Researcher: The target is a response regulator receiver domain-containing protein from the Terrabacteria group.

Target sequence: MPQTVLIVDDHAGFRNAARALLEADGYRVVGESATGGEGIAAAERLRPDVVLLDIGLPDVDGIEVTRRLSRMGGPAVVLTSSRDASDYPPHFDHCGARGFVPKAELSGSAIAAFAA

Starting minibinder sequence: SKNLTKKERAEADAKVDVLRPLAAAALQEVLDYADNNPDVLQDKKKKKKYKKKIKRFIIIFTRSDQYATL

Backbone model:
């Protein structure tokens, strides 16, 4: 069965492109959310294998969303940003995220690198 | 170095605002083509080109320094 992905990002164009790219690489995108709060609710309902999570959400810090998702014991959280990784703290293990992928480098292989 | 005035930056930002809806429509045409032509995702070479096109749209849709070099 293909791994399931929830995309949480406030930009509709990015979500559409990200869905197409990941589905071409064999993922099943089971949902999309525009806010962190909606993302948490969707993750609870859909129980995805992976959450692709924008750090720069309009309502809540992506680090806090990651902590909440980690307490659910379910999804692997992969953080995204339009900024370079050097603009953000390098310690993803402080929030429980599996990794960080710049949006410009998004691919199914980049997400798979963090599945272990 | 980029020596843009405040006015020139505002004009560049306005062009991006016009281009993003057009890029969203262009992306949808690419997706519709793949839906109607299944070999796009079955043929390794065609799938690689398709993914490359999608990645270019991601750059347009994100706040990245790369789109400043249009």

Modeller: All the structures and binding effects here come from computed models of the complex, not from measurements.

Researcher: In the binder's second helix, Lys51 lies against the target's Leu21 and Ala24 and forms a salt bridge with its Asp25. What does Lys51Pro do?

Modeller: It is predicted to diminish binding sharply, and the binder can no longer be placed reliably. Proline lacks the backbone NH that a helix needs for hydrogen bonding, so it probably distorts this one.

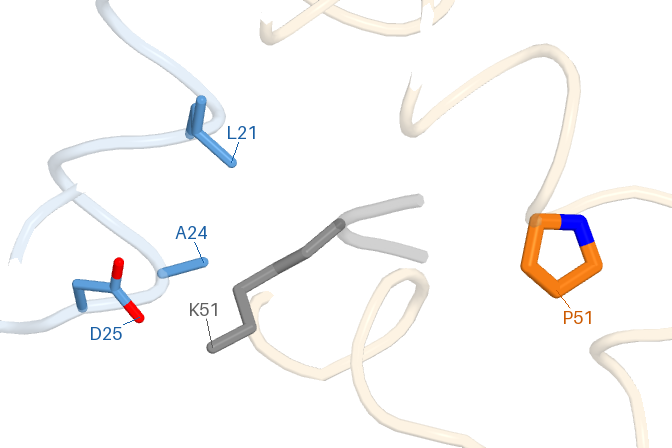
Lys51Pro overlaid on the parent's pose near target Leu21, Ala24 and Asp25, with the old side chain gray, the new one orange and target residues blue. In every panel, a dashed line is a polar contact in that particular model; the discussion ignores those that don't recur across predictions.

Researcher: What about Lys47Glu with Ile54Ala? On the same helix, Lys47 grazes target Ala24, while Ile54 rests against target Ala17 and Leu21.

Modeller: The pair is predicted to diminish binding greatly, leaving no dependable binding mode. Alanine may leave a hydrophobic gap, but the charge reversal could also contribute.

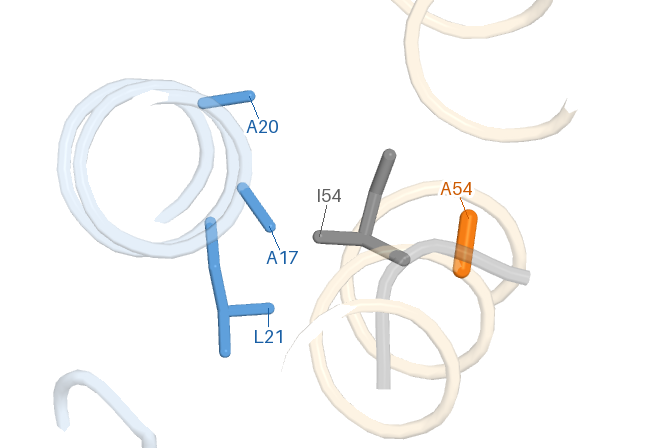
Ile54Ala overlaid on the parent's pose beside target Ala17, Ala20 and Leu21.

Researcher: Binder Lys55 also contacts target Leu21. How does Lys55Ile fare?

Modeller: Predicted binding stays about level. Isoleucine keeps that contact, suggesting that lysine's hydrocarbon stretch serves here and its charge is dispensable.

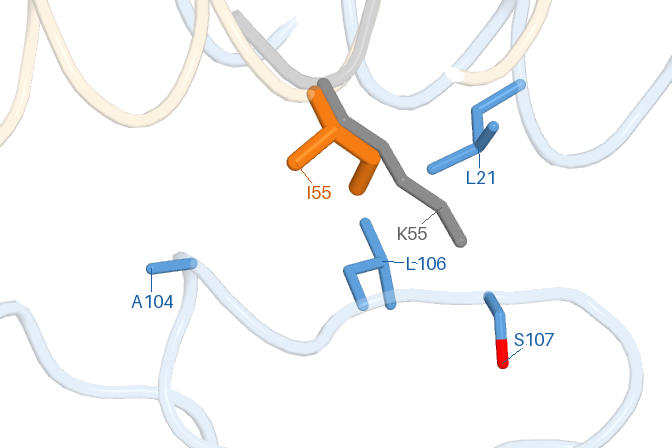
Lys55Ile with target Leu21, Ala104, Leu106 and Ser107.

Researcher: Further along the second helix, Thr62 meets Lys103 in a target loop. What happens with Thr62Val?

Modeller: This is predicted to boost binding, and the variant becomes the parent. Val62 keeps Lys103 and adds target Ser82, while binder Ile59 now reaches target Ala104. Swapping a hydroxyl for a methyl preserves the branched shape and probably makes the side chain easier to bury against these loops.

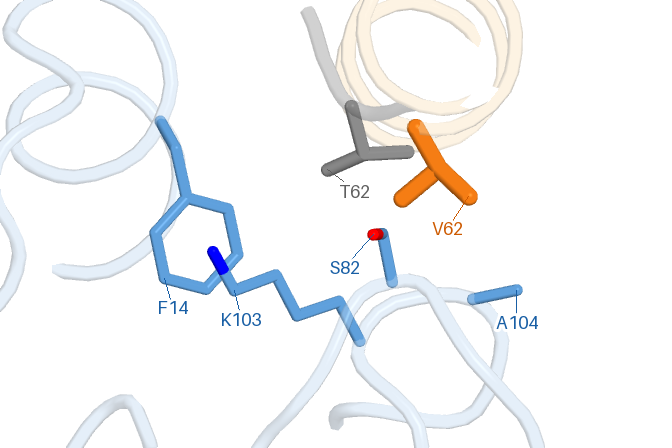
Thr62Val with target Phe14, Ser82, Lys103 and Ala104.

Researcher: And Glu8Gln with Thr69Ser? Glu8, in the binder's first helix, has no consistent target partner, and Thr69, at the end of the second, brushes target Arg83.

Modeller: Binding is predicted to be essentially unchanged. Neither new residue holds a contact, so these mild replacements seem to have little to disturb.

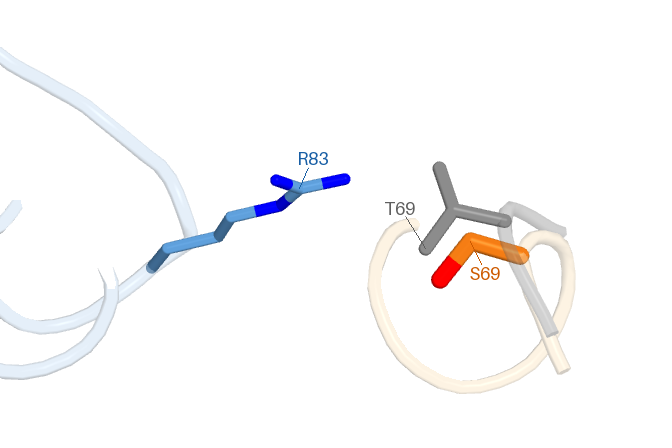
Thr69Ser beside target Arg83.

Researcher: Lys15 in the first helix also has no regular contact with the target. What comes of Lys15Ile?

Modeller: It is predicted to diminish binding severely, and the binder's placement becomes uncertain. The contacts don't explain this, though an effect on the binder's own fold is possible.

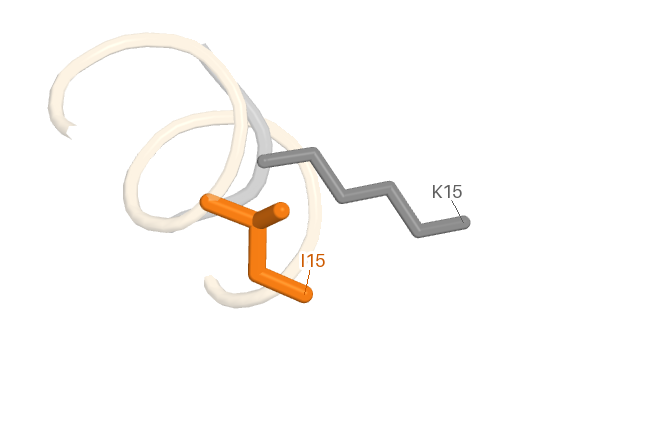
Lys15Ile overlaid on the parent's pose, with no target residue near enough to draw.

Researcher: Take Lys55Leu with Ile58Trp. Lys55 touches target Leu21, and Ile58, a turn along, sits among target Phe14, Ala17 and Lys103.

Modeller: Together they are predicted to diminish binding by a wide margin. Trp58 adds target Ala18, Leu106 and a hydrogen bond to the Lys103 backbone, but Leu55 loses Leu21. Binder Phe57 and Gln66 gain contacts, while Leu27, Gln28 and Leu31 in the first helix give some up. The bulky ring may force a poorer seating, although its effect can't be separated from the leucine's.

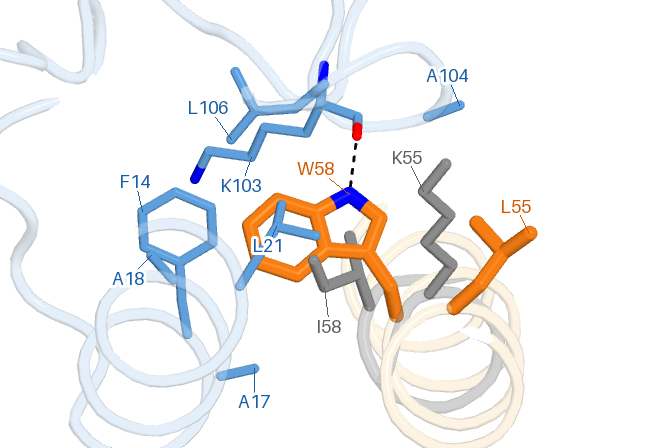
Ile58Trp and Lys55Leu with target Phe14, Ala17, Ala18, Leu21, Lys103 and Leu106.

Researcher: Lys49 is on the second helix but makes no lasting target contact. Does Lys49Glu matter?

Modeller: Predicted binding hardly moves. Glu49 also stays clear of the target, which probably explains why the opposite charge is tolerated.

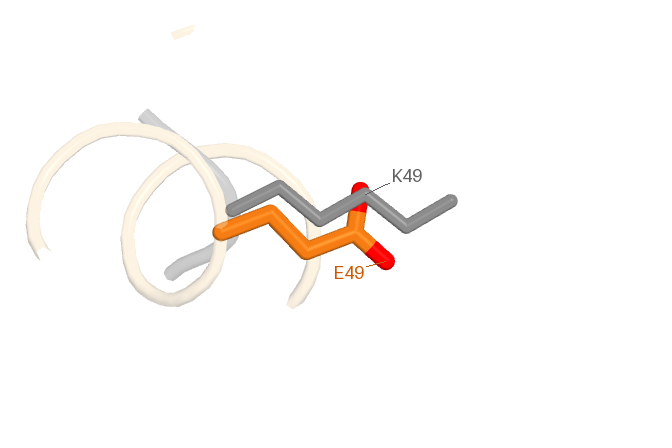
Lys49Glu, with no target residue near enough to draw.

Researcher: What does Thr69Ser do alone, given the threonine's faint contact with target Arg83?

Modeller: It is predicted to leave binding much as it is. That contact fades, as does the one between binder Phe61 and target His11, so neither seems decisive in this parent.

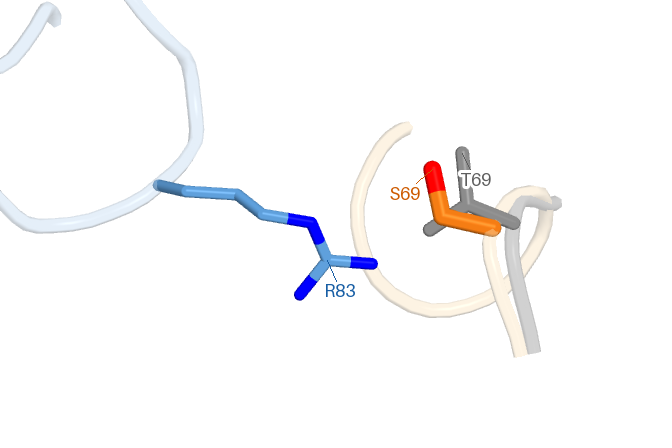
Thr69Ser with target Arg83.

Researcher: And Thr69Trp, at that same position by target Arg83?

Modeller: Again, no real change in binding is predicted. Tryptophan finds no stable partner, and the helix end presumably has room for it away from the target.

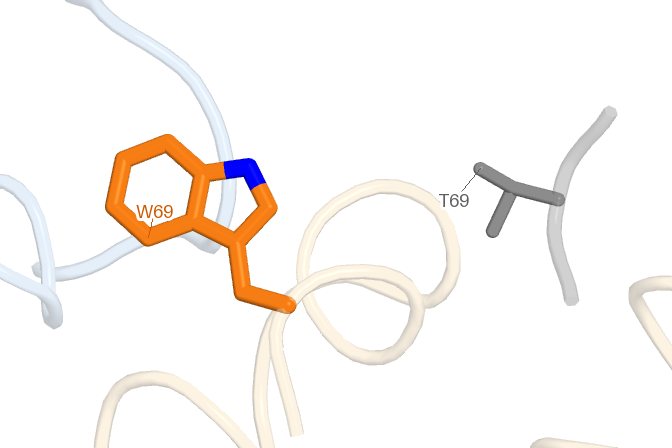
Thr69Trp with the parent overlaid on the variant's pose and no target residue near enough to draw.

Researcher: Consider Ile59Leu with Val62Phe. Binder Ile59 contacts target Ala104, and Val62 lies against target Ser82 and Lys103.

Modeller: This variant is predicted to diminish binding substantially. Leu59 only skims Ala104, and Phe62 keeps Ser82 but trades Lys103 for Ala104. Binder Phe57 gains target Gly13 and Ala17, while Leu27 and Gln28 lose their hold. Phenylalanine may be too large beside the loops, but either replacement could be responsible.

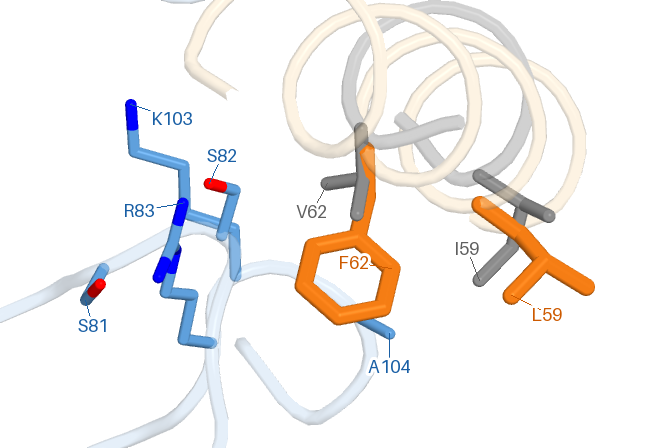
Val62Phe and Ile59Leu with target Ser82, Arg83, Lys103 and Ala104.

Researcher: In the first helix, Leu31 touches target Ala20. How about Leu31Ile?

Modeller: The prediction shows comparable binding. Isoleucine still reaches Ala20, so this small hydrophobic contact appears to accept either shape.

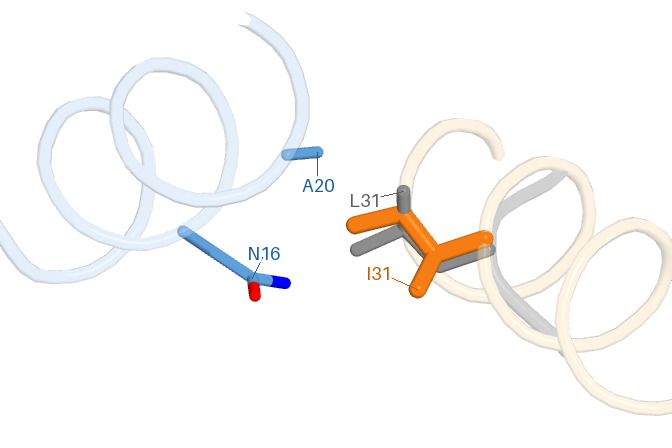
Leu31Ile with target Asn16 and Ala20.

Researcher: What of Ala10Lys with Thr69Ser? Ala10, in the first helix, has no settled target contact, and Thr69 just reaches target Arg83.

Modeller: Binding is predicted to hold steady. Lys10 finds no partner, and Ser69 still grazes Arg83. Binder Leu31 loses target Ala20 and binder Phe61 loses target His11, which suggests those contacts are peripheral.

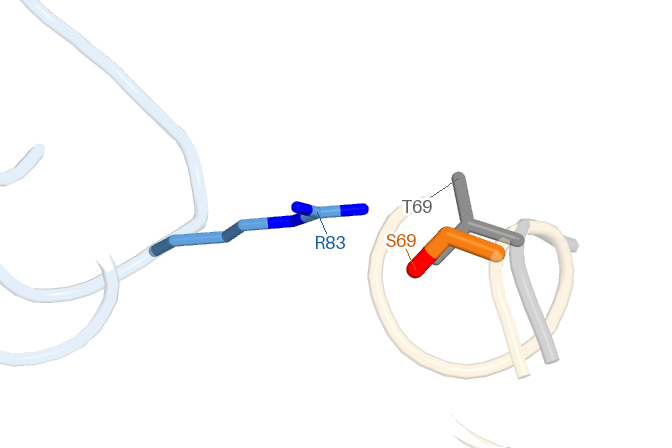
Thr69Ser next to target Arg83.

Researcher: Now Ile54Val with Phe61Leu. In this parent, Ile54 contacts target Ala17, Ala20 and Leu21, and Phe61 covers target His11, Gly13 and Phe14.

Modeller: The combination is predicted to diminish binding. Val54 keeps the same partners, whereas Leu61 retains only Gly13, and binder Leu31 and Ile59 lose their contacts. That points toward the missing ring, though this pair alone can't establish it.

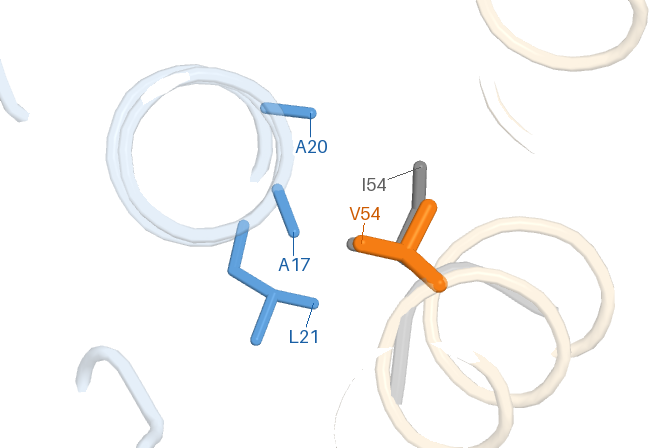
Ile54Val with target Ala17, Ala20 and Leu21.

Researcher: What if that same isoleucine, lying across target Ala17, Ala20 and Leu21, is replaced in Ile54Gly?

Modeller: That is predicted to diminish binding drastically, with no trustworthy arrangement of the complex. Glycine removes the hydrophobic side chain and makes the helix more flexible, and both probably matter.

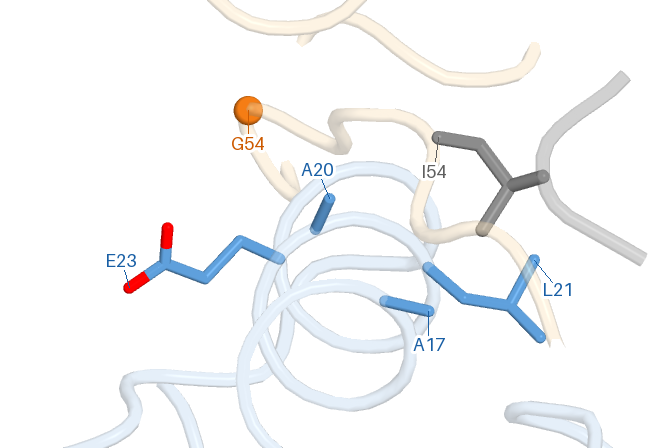
Ile54Gly overlaid on the parent's pose near target Ala17, Ala20, Leu21 and Glu23.

Researcher: And Phe61Leu by itself, replacing the ring over target His11, Gly13 and Phe14?

Modeller: On its own it is also predicted to diminish binding. Leu61 keeps only Gly13, and a new hydrogen bond from binder Asp65 to His11 doesn't compensate. A flat aromatic ring likely spans the exposed glycine and reaches Phe14 better than leucine can. This replacement could account for the loss seen alongside Ile54Val.

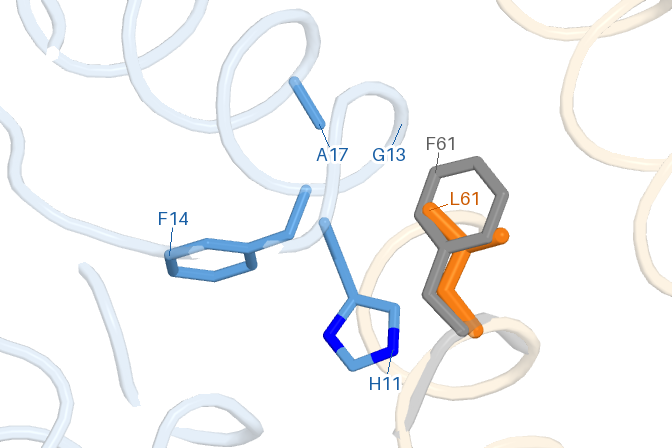
Phe61Leu with target His11, Gly13, Phe14 and Ala17.

Researcher: Binder Ile59 sits against target Ala104. What does Ile59Pro do?

Modeller: It is predicted to diminish binding heavily, and the model settles on no convincing complex. Proline here probably kinks the second helix amid its contacting residues.

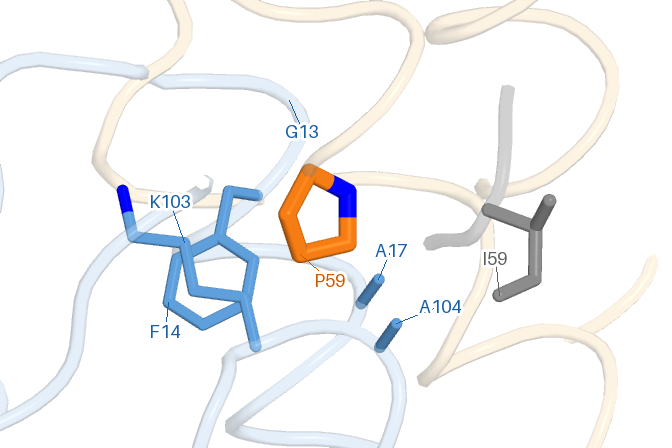
Ile59Pro overlaid on the parent's pose near target Phe14, Ala17, Lys103 and Ala104.

Researcher: How does Tyr50Ala with Lys51Ser fare? Binder Tyr50 leans on target Ala24, and Lys51 has its contacts with target Leu21 and Ala24 and its salt bridge to Asp25.

Modeller: These replacements are predicted to boost binding, making this variant the parent. Ala50 leaves the target, Ser51 only brushes Leu21 and Ala24, and the salt bridge is gone. Binder Phe57 now lies against target Gly13, Phe14 and Ala17, while Leu27 and Gln28 disengage. Smaller side chains may let the second helix settle better, though neither replacement can be credited alone. A similar shift of Phe57 appears in variants that fare badly, so it is not a full explanation.

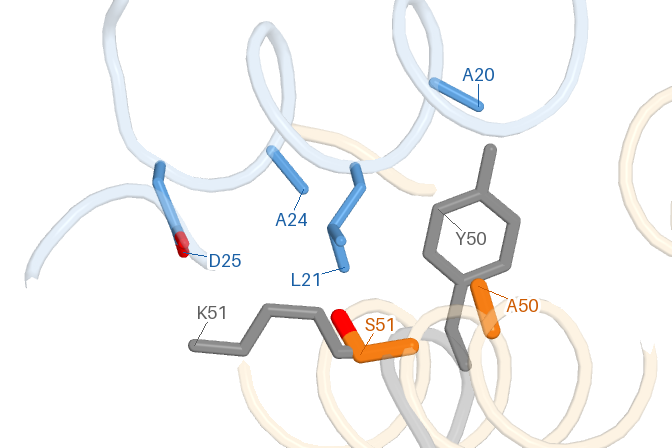
Lys51Ser and Tyr50Ala with target Ala20, Leu21, Ala24 and Asp25.

Researcher: In this parent, Ile58 rests on target Phe14 and Ala17. What about Ile58Glu?

Modeller: It is predicted to diminish binding steeply, and the binder has no credible position. Burying a carboxylate against those nonpolar residues would likely cost it its water without supplying a partner.

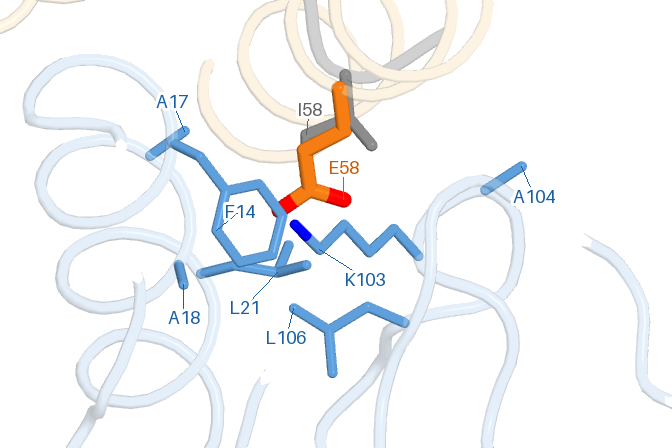
Ile58Glu overlaid on the parent's pose near target Phe14, Ala17, Leu21 and Lys103.

Researcher: Which design comes out best overall?

Modeller: The one carrying Tyr50Ala, Lys51Ser and Thr62Val. Its interface is modelled with confidence, and it is predicted to bind far better than the starting design.

Its sequence is: SKNLTKKERAEADAKVDVLRPLAAAALQEVLDYADNNPDVLQDKKKKKKASKKIKRFIIIFVRSDQYATL

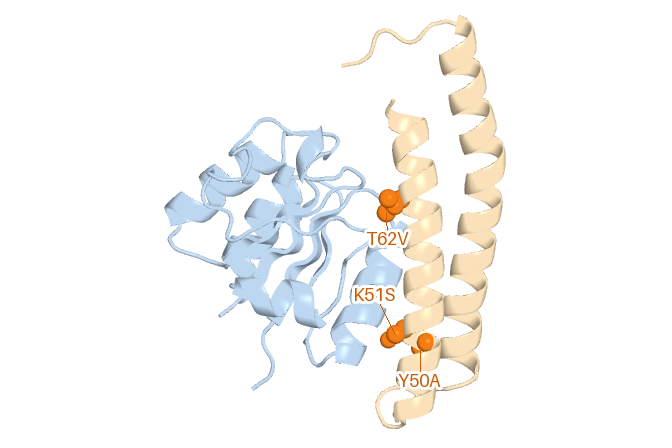
The final complex, with the target pale blue, the binder pale orange and the side chains that differ from the start as orange spheres.

Researcher: So what does this target want from a binder?

Modeller: The predictions favor an unbroken helix laid along the target's largely nonpolar surface of Gly13, Phe14, Ala17, Ala20, Leu21 and Ala24. On the binder, that means medium-sized aliphatic side chains at 54 and 58, aromatic rings at 57 and 61, and a compact hydrophobic residue at 62 against target Ser82 and Lys103. Position 57 is judged from its contacts alone. Small residues are favored at 50 and 51 as a pair, with no need for the salt bridge to target Asp25, and position 55 accepts lysine or isoleucine.

At one end of the final interface, binder Leu41 and Lys47 meet target Ala24. At the other, binder Asp65, Gln66 and Thr69 hydrogen-bond to the target's Ser82 and Arg83 loop, although Thr69 is replaceable in an earlier parent.

The predictions argue against proline in the binding helix, glycine at 54, a negative charge at 58, leucine at 61 and isoleucine at 15. Alanine at 54 and large aromatics at 58 or 62 are also suspect, though each appears only alongside another replacement.